The target is the UPF0342 protein Cdeb_01565 from Caldibacillus debilis, or possibly one domain of it: MPEDMYEVASQLGKAIRESEEFAALKEKYDELLKDDIARKIFDDFRVLQMRLQEKQMMGQPVSDAELMDAQKLALQVQQNEKILSLIEAEQRMGTVMNEINEIFMKPLAELYKILE

The starting binder is a nanobody (VHH): QVQLVESGGGLVQAGGSLRLSCAASERTFSIYSMGWFRQAPGKEREFVAAIVLSGGSTDYADSVKGRFTISRDNNKNTISLQMNSLKPEDTAVYYCAALGRGGLGLFGYYKLHWGQGTQVTVSS

The predicted pose of the binder on its target:
């Protein structure tokens, strides 16, 4: 019996929310919010990351000044244990999301391979 | 994984010169800038100099301006730090660093990748 794709996607969302990777991510984020110094550094890091990502998506060059700022801010991030723990949790969740993406994209990938 | 290999450290008398070099041995991801950081015993790692690889812009810590010069080899991901008029307070482990991507997919970010470090000792 064919499953409703949207119903299965909703079930996947629930499984993600219940995953160990999601729980770890939420835990590290909650710990960060309790530390004003770490929170400020992380907020500055995320603002810069979003700006650079936006420029890359729009095909705009990243300025030399922005890259210098990124280098100095990356040092501050990498010296802060709470921020590093959060980033590690984000990377683990990202790996899971990439793996899930590969699974559900497989039918299309196989179809286009046949057309080659 | 990027690997950064430093060379050129050593012992030198105050007022002397040293030239450090750093090469990135892996090219599977983009490197946006490279630079030098240093760490003296009991102190936090601090910025020394950096160069943006695309535009060639440089920046220096105030404590080394006019004495240190960072440069890059146009044909390779290799940078050098020419250190002149060295002082005892320049004594530290010098680390090469490269700014690149720290992750893949949805949660990518900019990250410094570090070399193993090279000791620079400046005697009185």
């Amino acid at each position: 019996m064919p499953e409703d794709m949207y119903e299965v996607a909703s079930q996947l969302g629930k499984a993600i929310r219940e995953s160990e990777e999601f729980a770890a991510l939420k835990e590290k984020y909650d710990e960060l919010l309790k530390d004003d110094i770490a929170r400020k550094i992380f907020d500055d890091f995320r603002v810069l990351q979003m700006r650079l990502q936006e420029k890359q998506m729009m095909g705009q060059p990243v300025s030399d000044a922005e890259l210098m700022d990124a280098q100095k801010l990356a040092l501050q991030v990498q010296q802060n244990e709470k921020i590093l723990s959060l980033i590690e949790a984000e990377q683990r969740m990202g790996t899971v999301m990439n793996e899930i993406n590969e699974i559900f994209m497989k039918p299309l990938a196989e179809l286009y391979k046949i057309l080659e | 994984q990027v690997q950064l290999v430093e060379s050129g450290g050593g012992l030198v008398q105050a007022g002397g010169s040293l030239r450090l070099s750093c090469a990135a041995s892996e090219r599977t991801f983009s490197i946006y800038s490279m630079g030098w950081f240093r760490q003296a015993p009991g102190k936090e790692r601090e910025f020394v100099a950096a160069i943006v690889l695309s535009g060639g812009s440089t920046d220096y810590a105030d404590s080394v301006k006019g004495r240190f010069t960072i440069s890059r080899d146009n044909n390779k991901n290799t940078i050098s730090l020419q250190m002149n008029s060295l002082k005892p307070e320049d004594t530290a482990v010098y680390y090469c660093a490269a700014l690149g991507r720290g992750g893949l997919g949805l949660f990518g970010y900019y990250k410094l990748h570090w070399g193993q470090g090279t000791q620079v000792t400046v005697s009185s």

The site is helical. In the starting complex, the nanobody's CDR1 and CDR2 loops and several framework residues cover the target from D64 to L75. CDR3 shares that stretch and extends to a surface that includes target F45, Q49, I87 and E90. Residues are numbered sequentially along each chain, not by an antibody scheme. All structures and binding effects here, however plausible, are computed rather than measured. Each trial mutates the best design so far, called the baseline, and is compared with it.

## Trial 1: T58I+Y110R

T58I+Y110R is predicted to impair binding. In the baseline, T58 of CDR2 only grazes target M68, whereas Y110 of CDR3 lies against target L52 and hydrogen-bonds to Q56 and, through its backbone, Q49. The variant cannot be placed reliably. Trading an aromatic ring for a flexible cation seems the likelier cost, but the mutations are not separated.

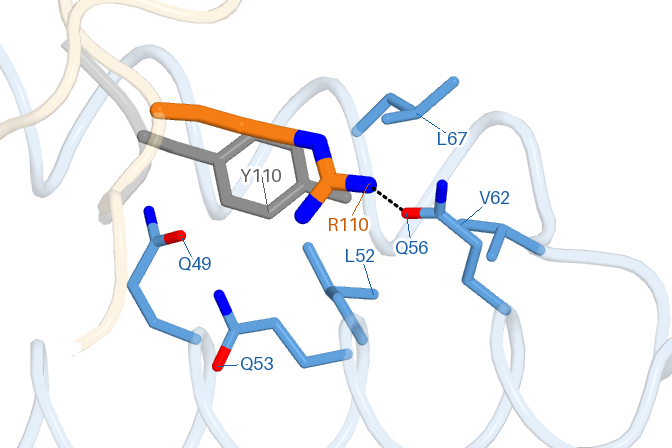
Y110R near target Q49, L52 and Q56, with the old side chain gray, the new one orange and target residues blue. Throughout, dashed lines are the polar contacts of just the one model drawn; the text goes by what most predictions agree on, which may be fewer bonds.

## Trial 2: G55A

G55A is predicted to destabilize the complex. This CDR2 glycine makes only marginal contact with target D64, and the variant has no dependable pose, so contacts do not explain the loss. The loop may need a backbone conformation that glycine adopts most easily.

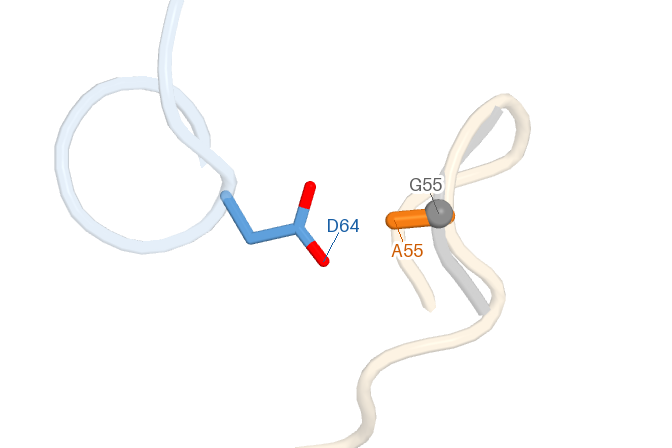
G55A beside target D64, with the variant laid onto the baseline pose.

## Trial 3: V52I

With V52I, predicted binding is essentially unchanged, and the baseline keeps valine. Both side chains nestle against target D64, L67 and M68, suggesting that this CDR2 position has room for one more carbon but gains nothing from it.

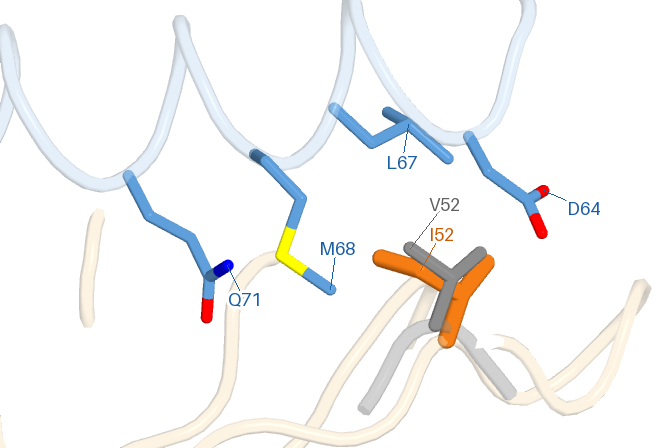
V52I among target D64, L67, M68 and Q71.

## Trial 4: G100Q+R101S

G100Q+R101S is predicted to improve binding and becomes the baseline. Of the two original CDR3 residues, only R101 brushes the target, at Q56, and neither replacement makes a lasting contact.

Elsewhere, binder L104 now meets target Q56, and binder Y109 adds target R46 and E90. Binder F37 loses target Q71, and binder G108 loses its backbone hydrogen bond to target Q49. The pair may act indirectly, by changing how the loop sits.

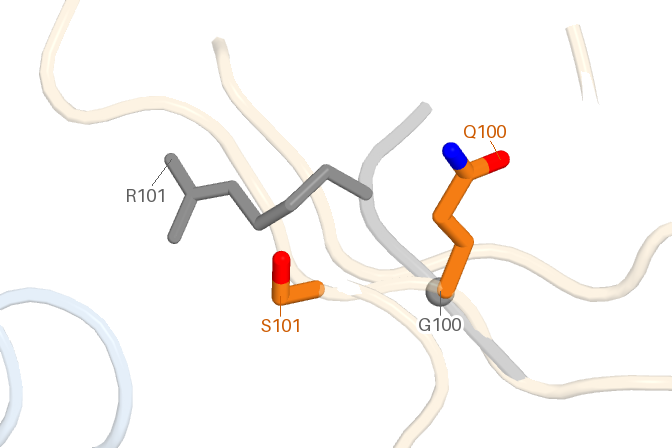
G100Q+R101S, with the old binder laid onto the new pose and no target residue close enough to draw.

## Trial 5: L99A

L99A is predicted to impair binding. The CDR3 leucine rests on target Q71, and with alanine the binder's placement becomes uncertain. A methyl group is probably too short to cover the same patch of helix.

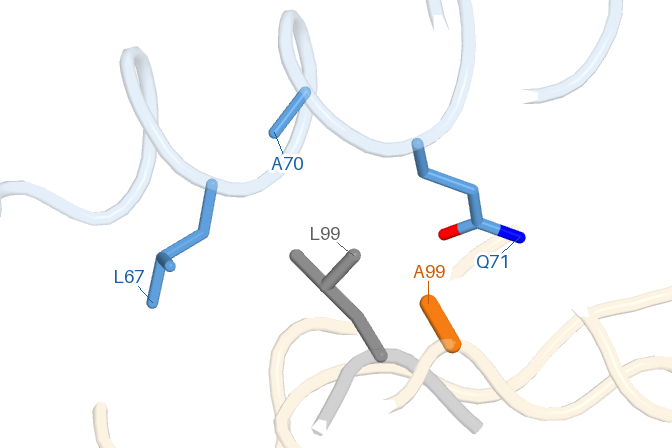
L99A facing target L67, A70 and Q71.

## Trial 6: G55V+L112G

The pair G55V+L112G is predicted to destabilize the complex severely. L112 of CDR3 sits against target A74 and L75, with its backbone hydrogen-bonded to Q78, while binder G55 skims target D64. No reliable pose emerges for the variant. Either change could contribute, since one removes a hydrophobic side chain and the other adds bulk where even alanine is disfavored.

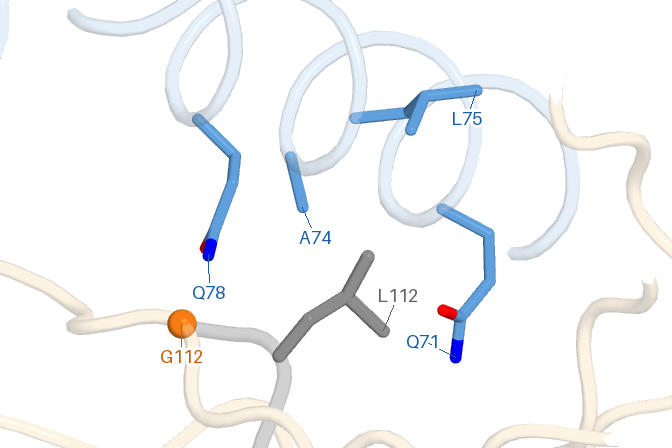
L112G near target Q71, A74, L75 and Q78.

## Trial 7: Y110L

Y110L is predicted to impair binding. The baseline tyrosine contacts target L52 and L67 and hydrogen-bonds to Q49 and Q56, but the leucine variant finds no trustworthy placement. Hydrophobicity alone appears insufficient: leucine, like the arginine tried earlier, lacks the broad ring and its hydroxyl.

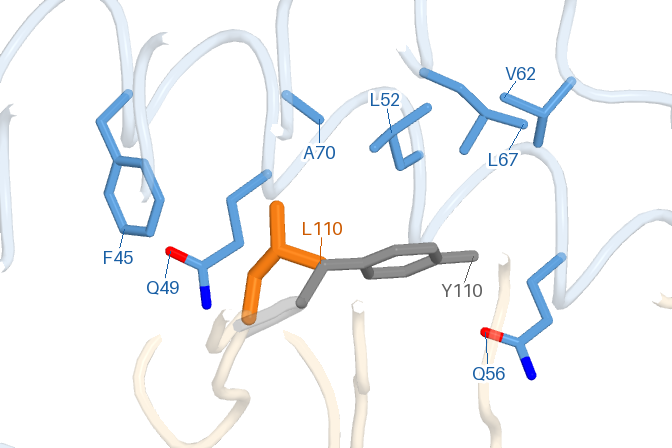
Y110L amid target Q49, L52, Q56 and L67.

## Trial 8: L104I+K111L

L104I+K111L is predicted to improve binding greatly, and both CDR3 mutations are carried forward. K111 has no persistent partner, whereas L111 settles against target F45 and Q78. I104, in this model, gives up the leucine's contacts with target Q56 and M57. Hydrogen bonds from binder Y110 to target Q56 and from binder W114 to target Q78 also disappear.

Replacing a charge with a nonpolar group beside a phenylalanine plausibly outweighs these losses, though this trial alone cannot divide the credit.

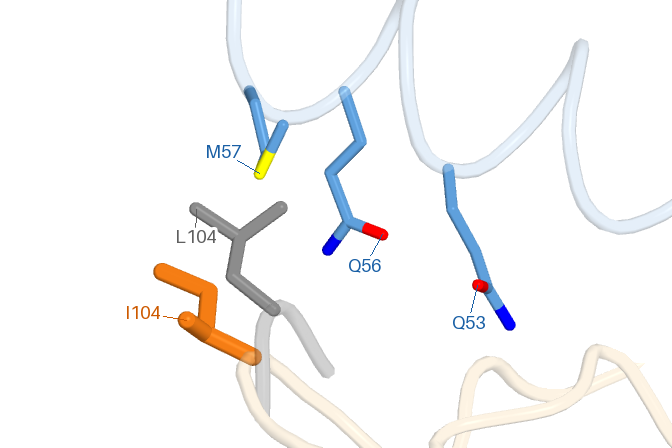
L104I near target Q53, Q56 and M57.

## Trial 9: S33D

S33D is predicted to destabilize the complex strongly. The CDR1 serine hydrogen-bonds to target Q71, and the aspartate variant cannot be positioned with confidence. A carboxylate is costly to strip of water and cannot donate a hydrogen bond as a hydroxyl can, either of which could explain the loss.

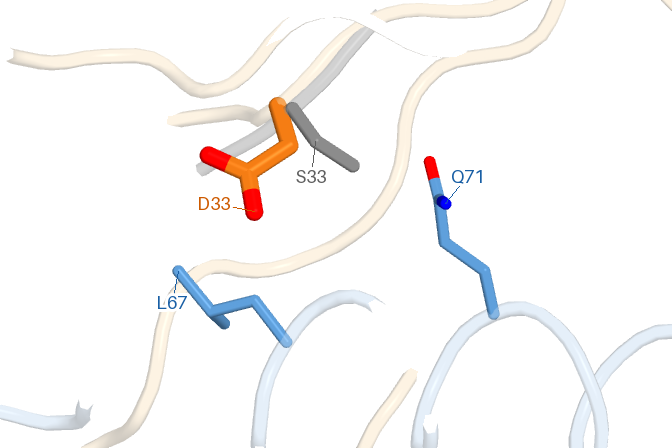
S33D beside target L67 and Q71, with the variant laid onto the baseline pose.

## Trial 10: S57D+L106A

Together, S57D+L106A are predicted to impair binding. S57 of CDR2 hydrogen-bonds to target D64; aspartate bonds there through its backbone but brings two negative charges together. In CDR3, alanine gives up the contact of L106 with target M97 and only grazes Q53. Repulsion and lost packing may both count, even though binder Y110 regains its bond to target Q56.

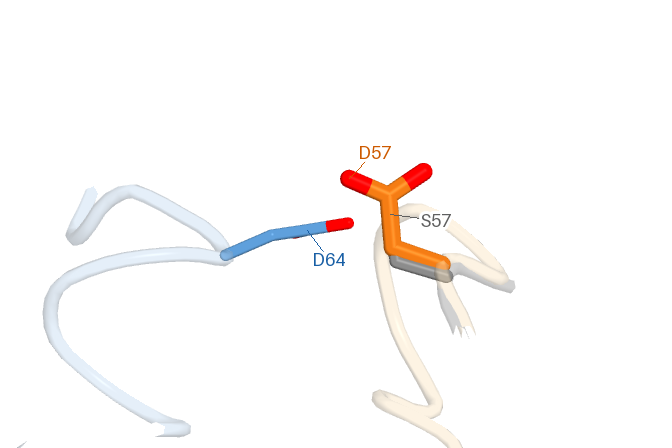
S57D next to target D64.

## Trial 11: L106Y+F107V

L106Y+F107V is predicted to destabilize the complex. Tyrosine at 106 keeps target M97 and adds N98. At 107, phenylalanine covers target E90 and G94, but valine reaches only E90. A helical glycine leaves a flat spot suited to a ring, so losing that cover may matter, although the tyrosine could share the blame.

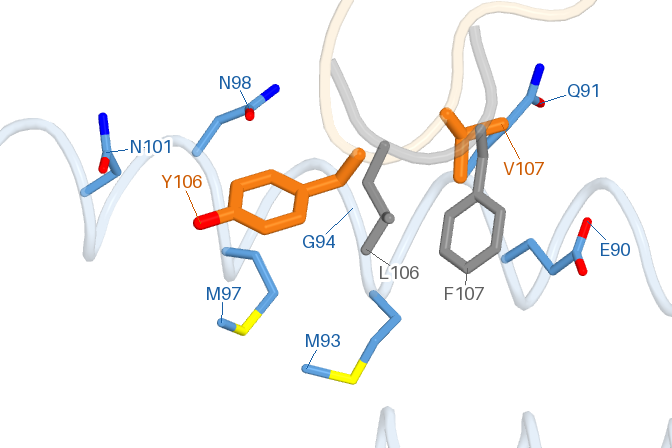
L106Y+F107V along target E90, G94, M97 and N98.

## Trial 12: F107P

On its own, F107P is predicted to impair binding. Proline touches target E90 and Q91 but leaves G94, and new contacts from binder Y110 to target Q49 and Q56 do not compensate. This supports a role for the ring, though proline also constrains the backbone.

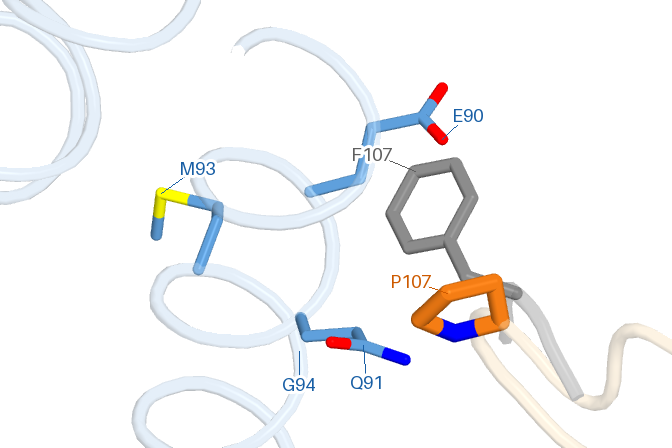
F107P beside target E90, Q91, M93 and G94.

## Trial 13: Y32G

Y32G is predicted to stabilize the complex and joins the baseline. The CDR1 tyrosine leans on target L67, which glycine scarcely reaches. Binder L99 now contacts that leucine, and the backbones of binder S57 and G103 gain hydrogen bonds to target D64 and Q53, respectively. Removing the ring may let the neighboring loops seat more closely.

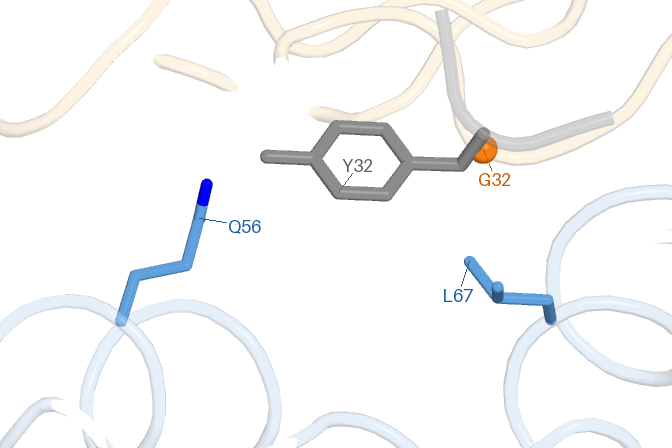
Y32G near target Q56 and L67.

## Trial 14: G55R+G103N

G55R+G103N is predicted to impair binding. Where G55 hardly touches the target, arginine forms a salt bridge with target D64 and a hydrogen bond to the V62 backbone. However, binder positions 103 and 105 lose their backbone bonds to target Q53, binder S57 loses its backbone bond to target D64, and binder I104 leaves target M57. The loop shapes that glycine permits may be worth more than the new ion pair.

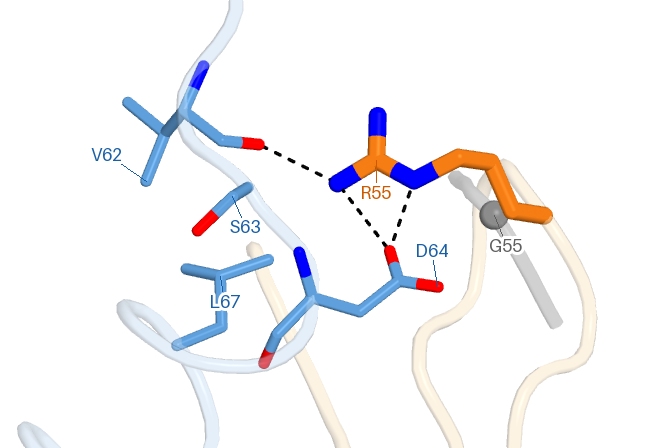
G55R near target V62, S63, D64 and L67.

## Trial 15: G103L+Y109F

G103L+Y109F is predicted to destabilize the complex markedly. L103 loses the glycine's backbone bond to target Q53 and merely brushes N98. Without the hydroxyl, F109 retains packing with target F45, Q49 and E90 but loses the E90 hydrogen bond and contact with R46 and I87.

Binder I104 also parts from target Q56, and binder F107 loses its backbone bond to target Q91. Both mutations plausibly loosen CDR3.

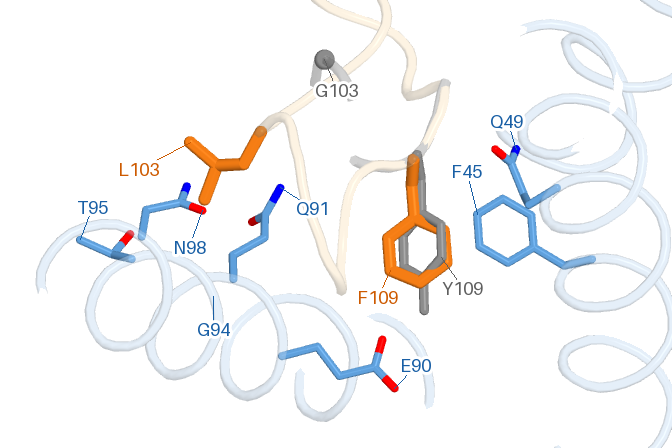
G103L+Y109F with target F45, Q49, E90 and N98.

## Trial 16: V52E+S101N

V52E+S101N is predicted to impair binding severely. Glutamate abandons the valine's contact with target M68 and sets a negative charge beside D64. Backbone bonds from binder S57, G103 and G105 vanish too. N101 does hydrogen-bond to target Q56, which serine only skims, and some packing is gained elsewhere. An acid in a nonpolar seat is the likelier cause, but it is not tested alone.

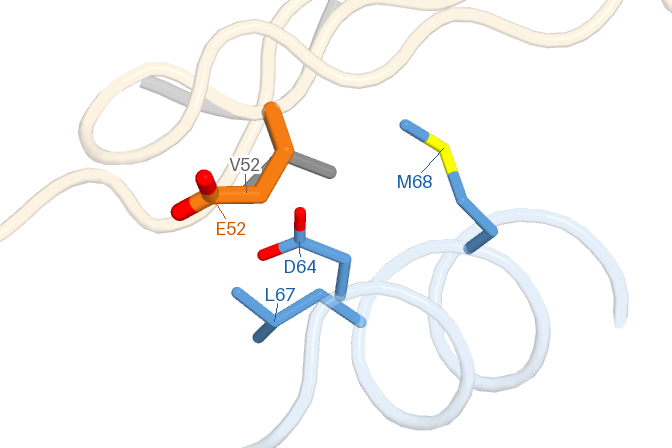
V52E against target D64, L67 and M68.

## Trial 17: S101D+L111K

The combination S101D+L111K is predicted to destabilize the complex greatly. Position 101 stays in marginal contact with target Q56. L111 fits against target F45, Q78 and I87, whereas lysine only grazes A74 and Q78, and several other contacts rearrange. The result fits a need for a nonpolar group at 111, though the added aspartate may also contribute.

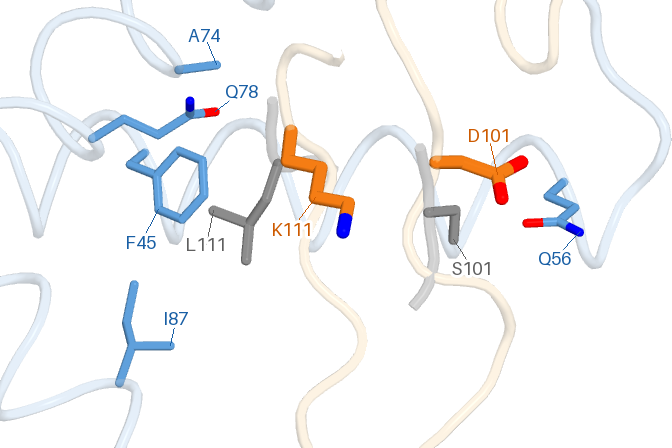
S101D+L111K with target F45, Q56, Q78 and I87.

## Trial 18: L112F

L112F is predicted to impair binding. Phenylalanine keeps target A74 and the backbone bond to Q78 but trades L75 for Q71. Binder F37, A50 and L99 lose target Q71, M68 and L67, respectively, although binder G55 gains a backbone bond to target D64. The larger ring may prop its neighbors away from the helix.

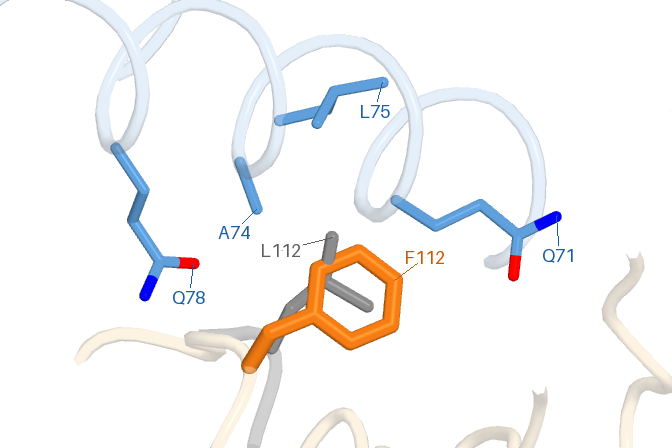
L112F among target Q71, A74, L75 and Q78.

## Trial 19: I104L

The reversion I104L leaves predicted binding about the same, so isoleucine stays. In the current baseline I104 contacts target Q56 and M57; leucine does likewise and adds a backbone bond to Q53. Their near equivalence suggests that K111L supplies most of the gain in trial 8.

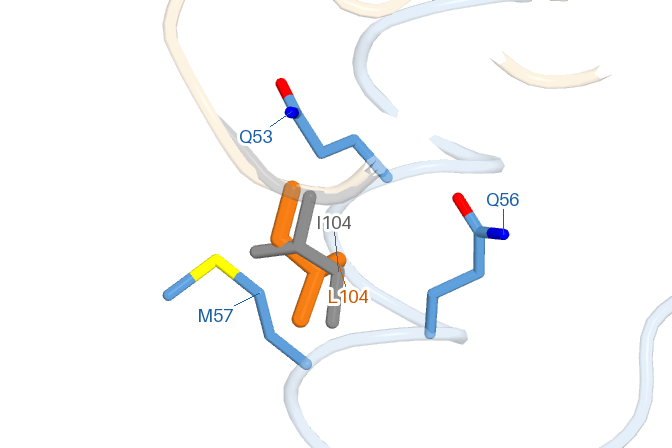
I104L beside target Q53, Q56 and M57.

## The resulting design

The best design carries Y32G+G100Q+R101S+L104I+K111L. Together these mutations are predicted to improve binding greatly over the start, and the interface is modelled with confidence.

Its sequence is: QVQLVESGGGLVQAGGSLRLSCAASERTFSIGSMGWFRQAPGKEREFVAAIVLSGGSTDYADSVKGRFTISRDNNKNTISLQMNSLKPEDTAVYYCAALQSGGIGLFGYYLLHWGQGTQVTVSS

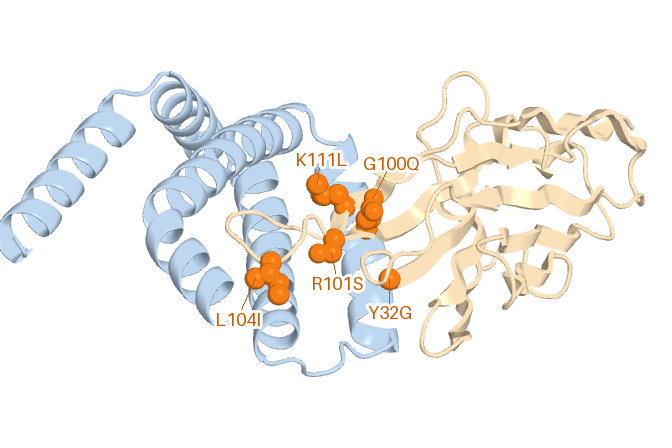
The final complex, with the target pale blue, the binder pale orange and side chains that differ from the start as orange spheres.

## What the target asks of a binder

The predictions favor a CDR3 with well-fitted nonpolar and aromatic side chains. Leucine suits binder position 111 against target F45 and I87, position 112 against A74 and L75, and position 99 against L67, A70 and Q71. Rings are preferred at binder F107 over target G94, at binder Y110 against target L52, and probably at binder Y109, whose hydroxyl can bond to target E90. Binder position 104 accepts leucine or isoleucine.

In the other loops, the predictions favor valine or isoleucine at binder position 52, glycine over tyrosine at 32, and serine at 33 and probably 57, as partners for target Q71 and D64. Binder F37 and W114 on target L75, and the salt bridge from binder D59 to target K72, add to the interface but are untested.

The changes to avoid, by these predictions, are acidic residues facing target D64 or Q71, shortening binder L99, enlarging or stripping binder L112, and replacing binder G55 or G103. The evidence on G103, on stripping L112 and on acids near target D64 comes only from paired mutations. Across the site, a new side-chain contact appears worthwhile only when the surrounding loops stay well seated.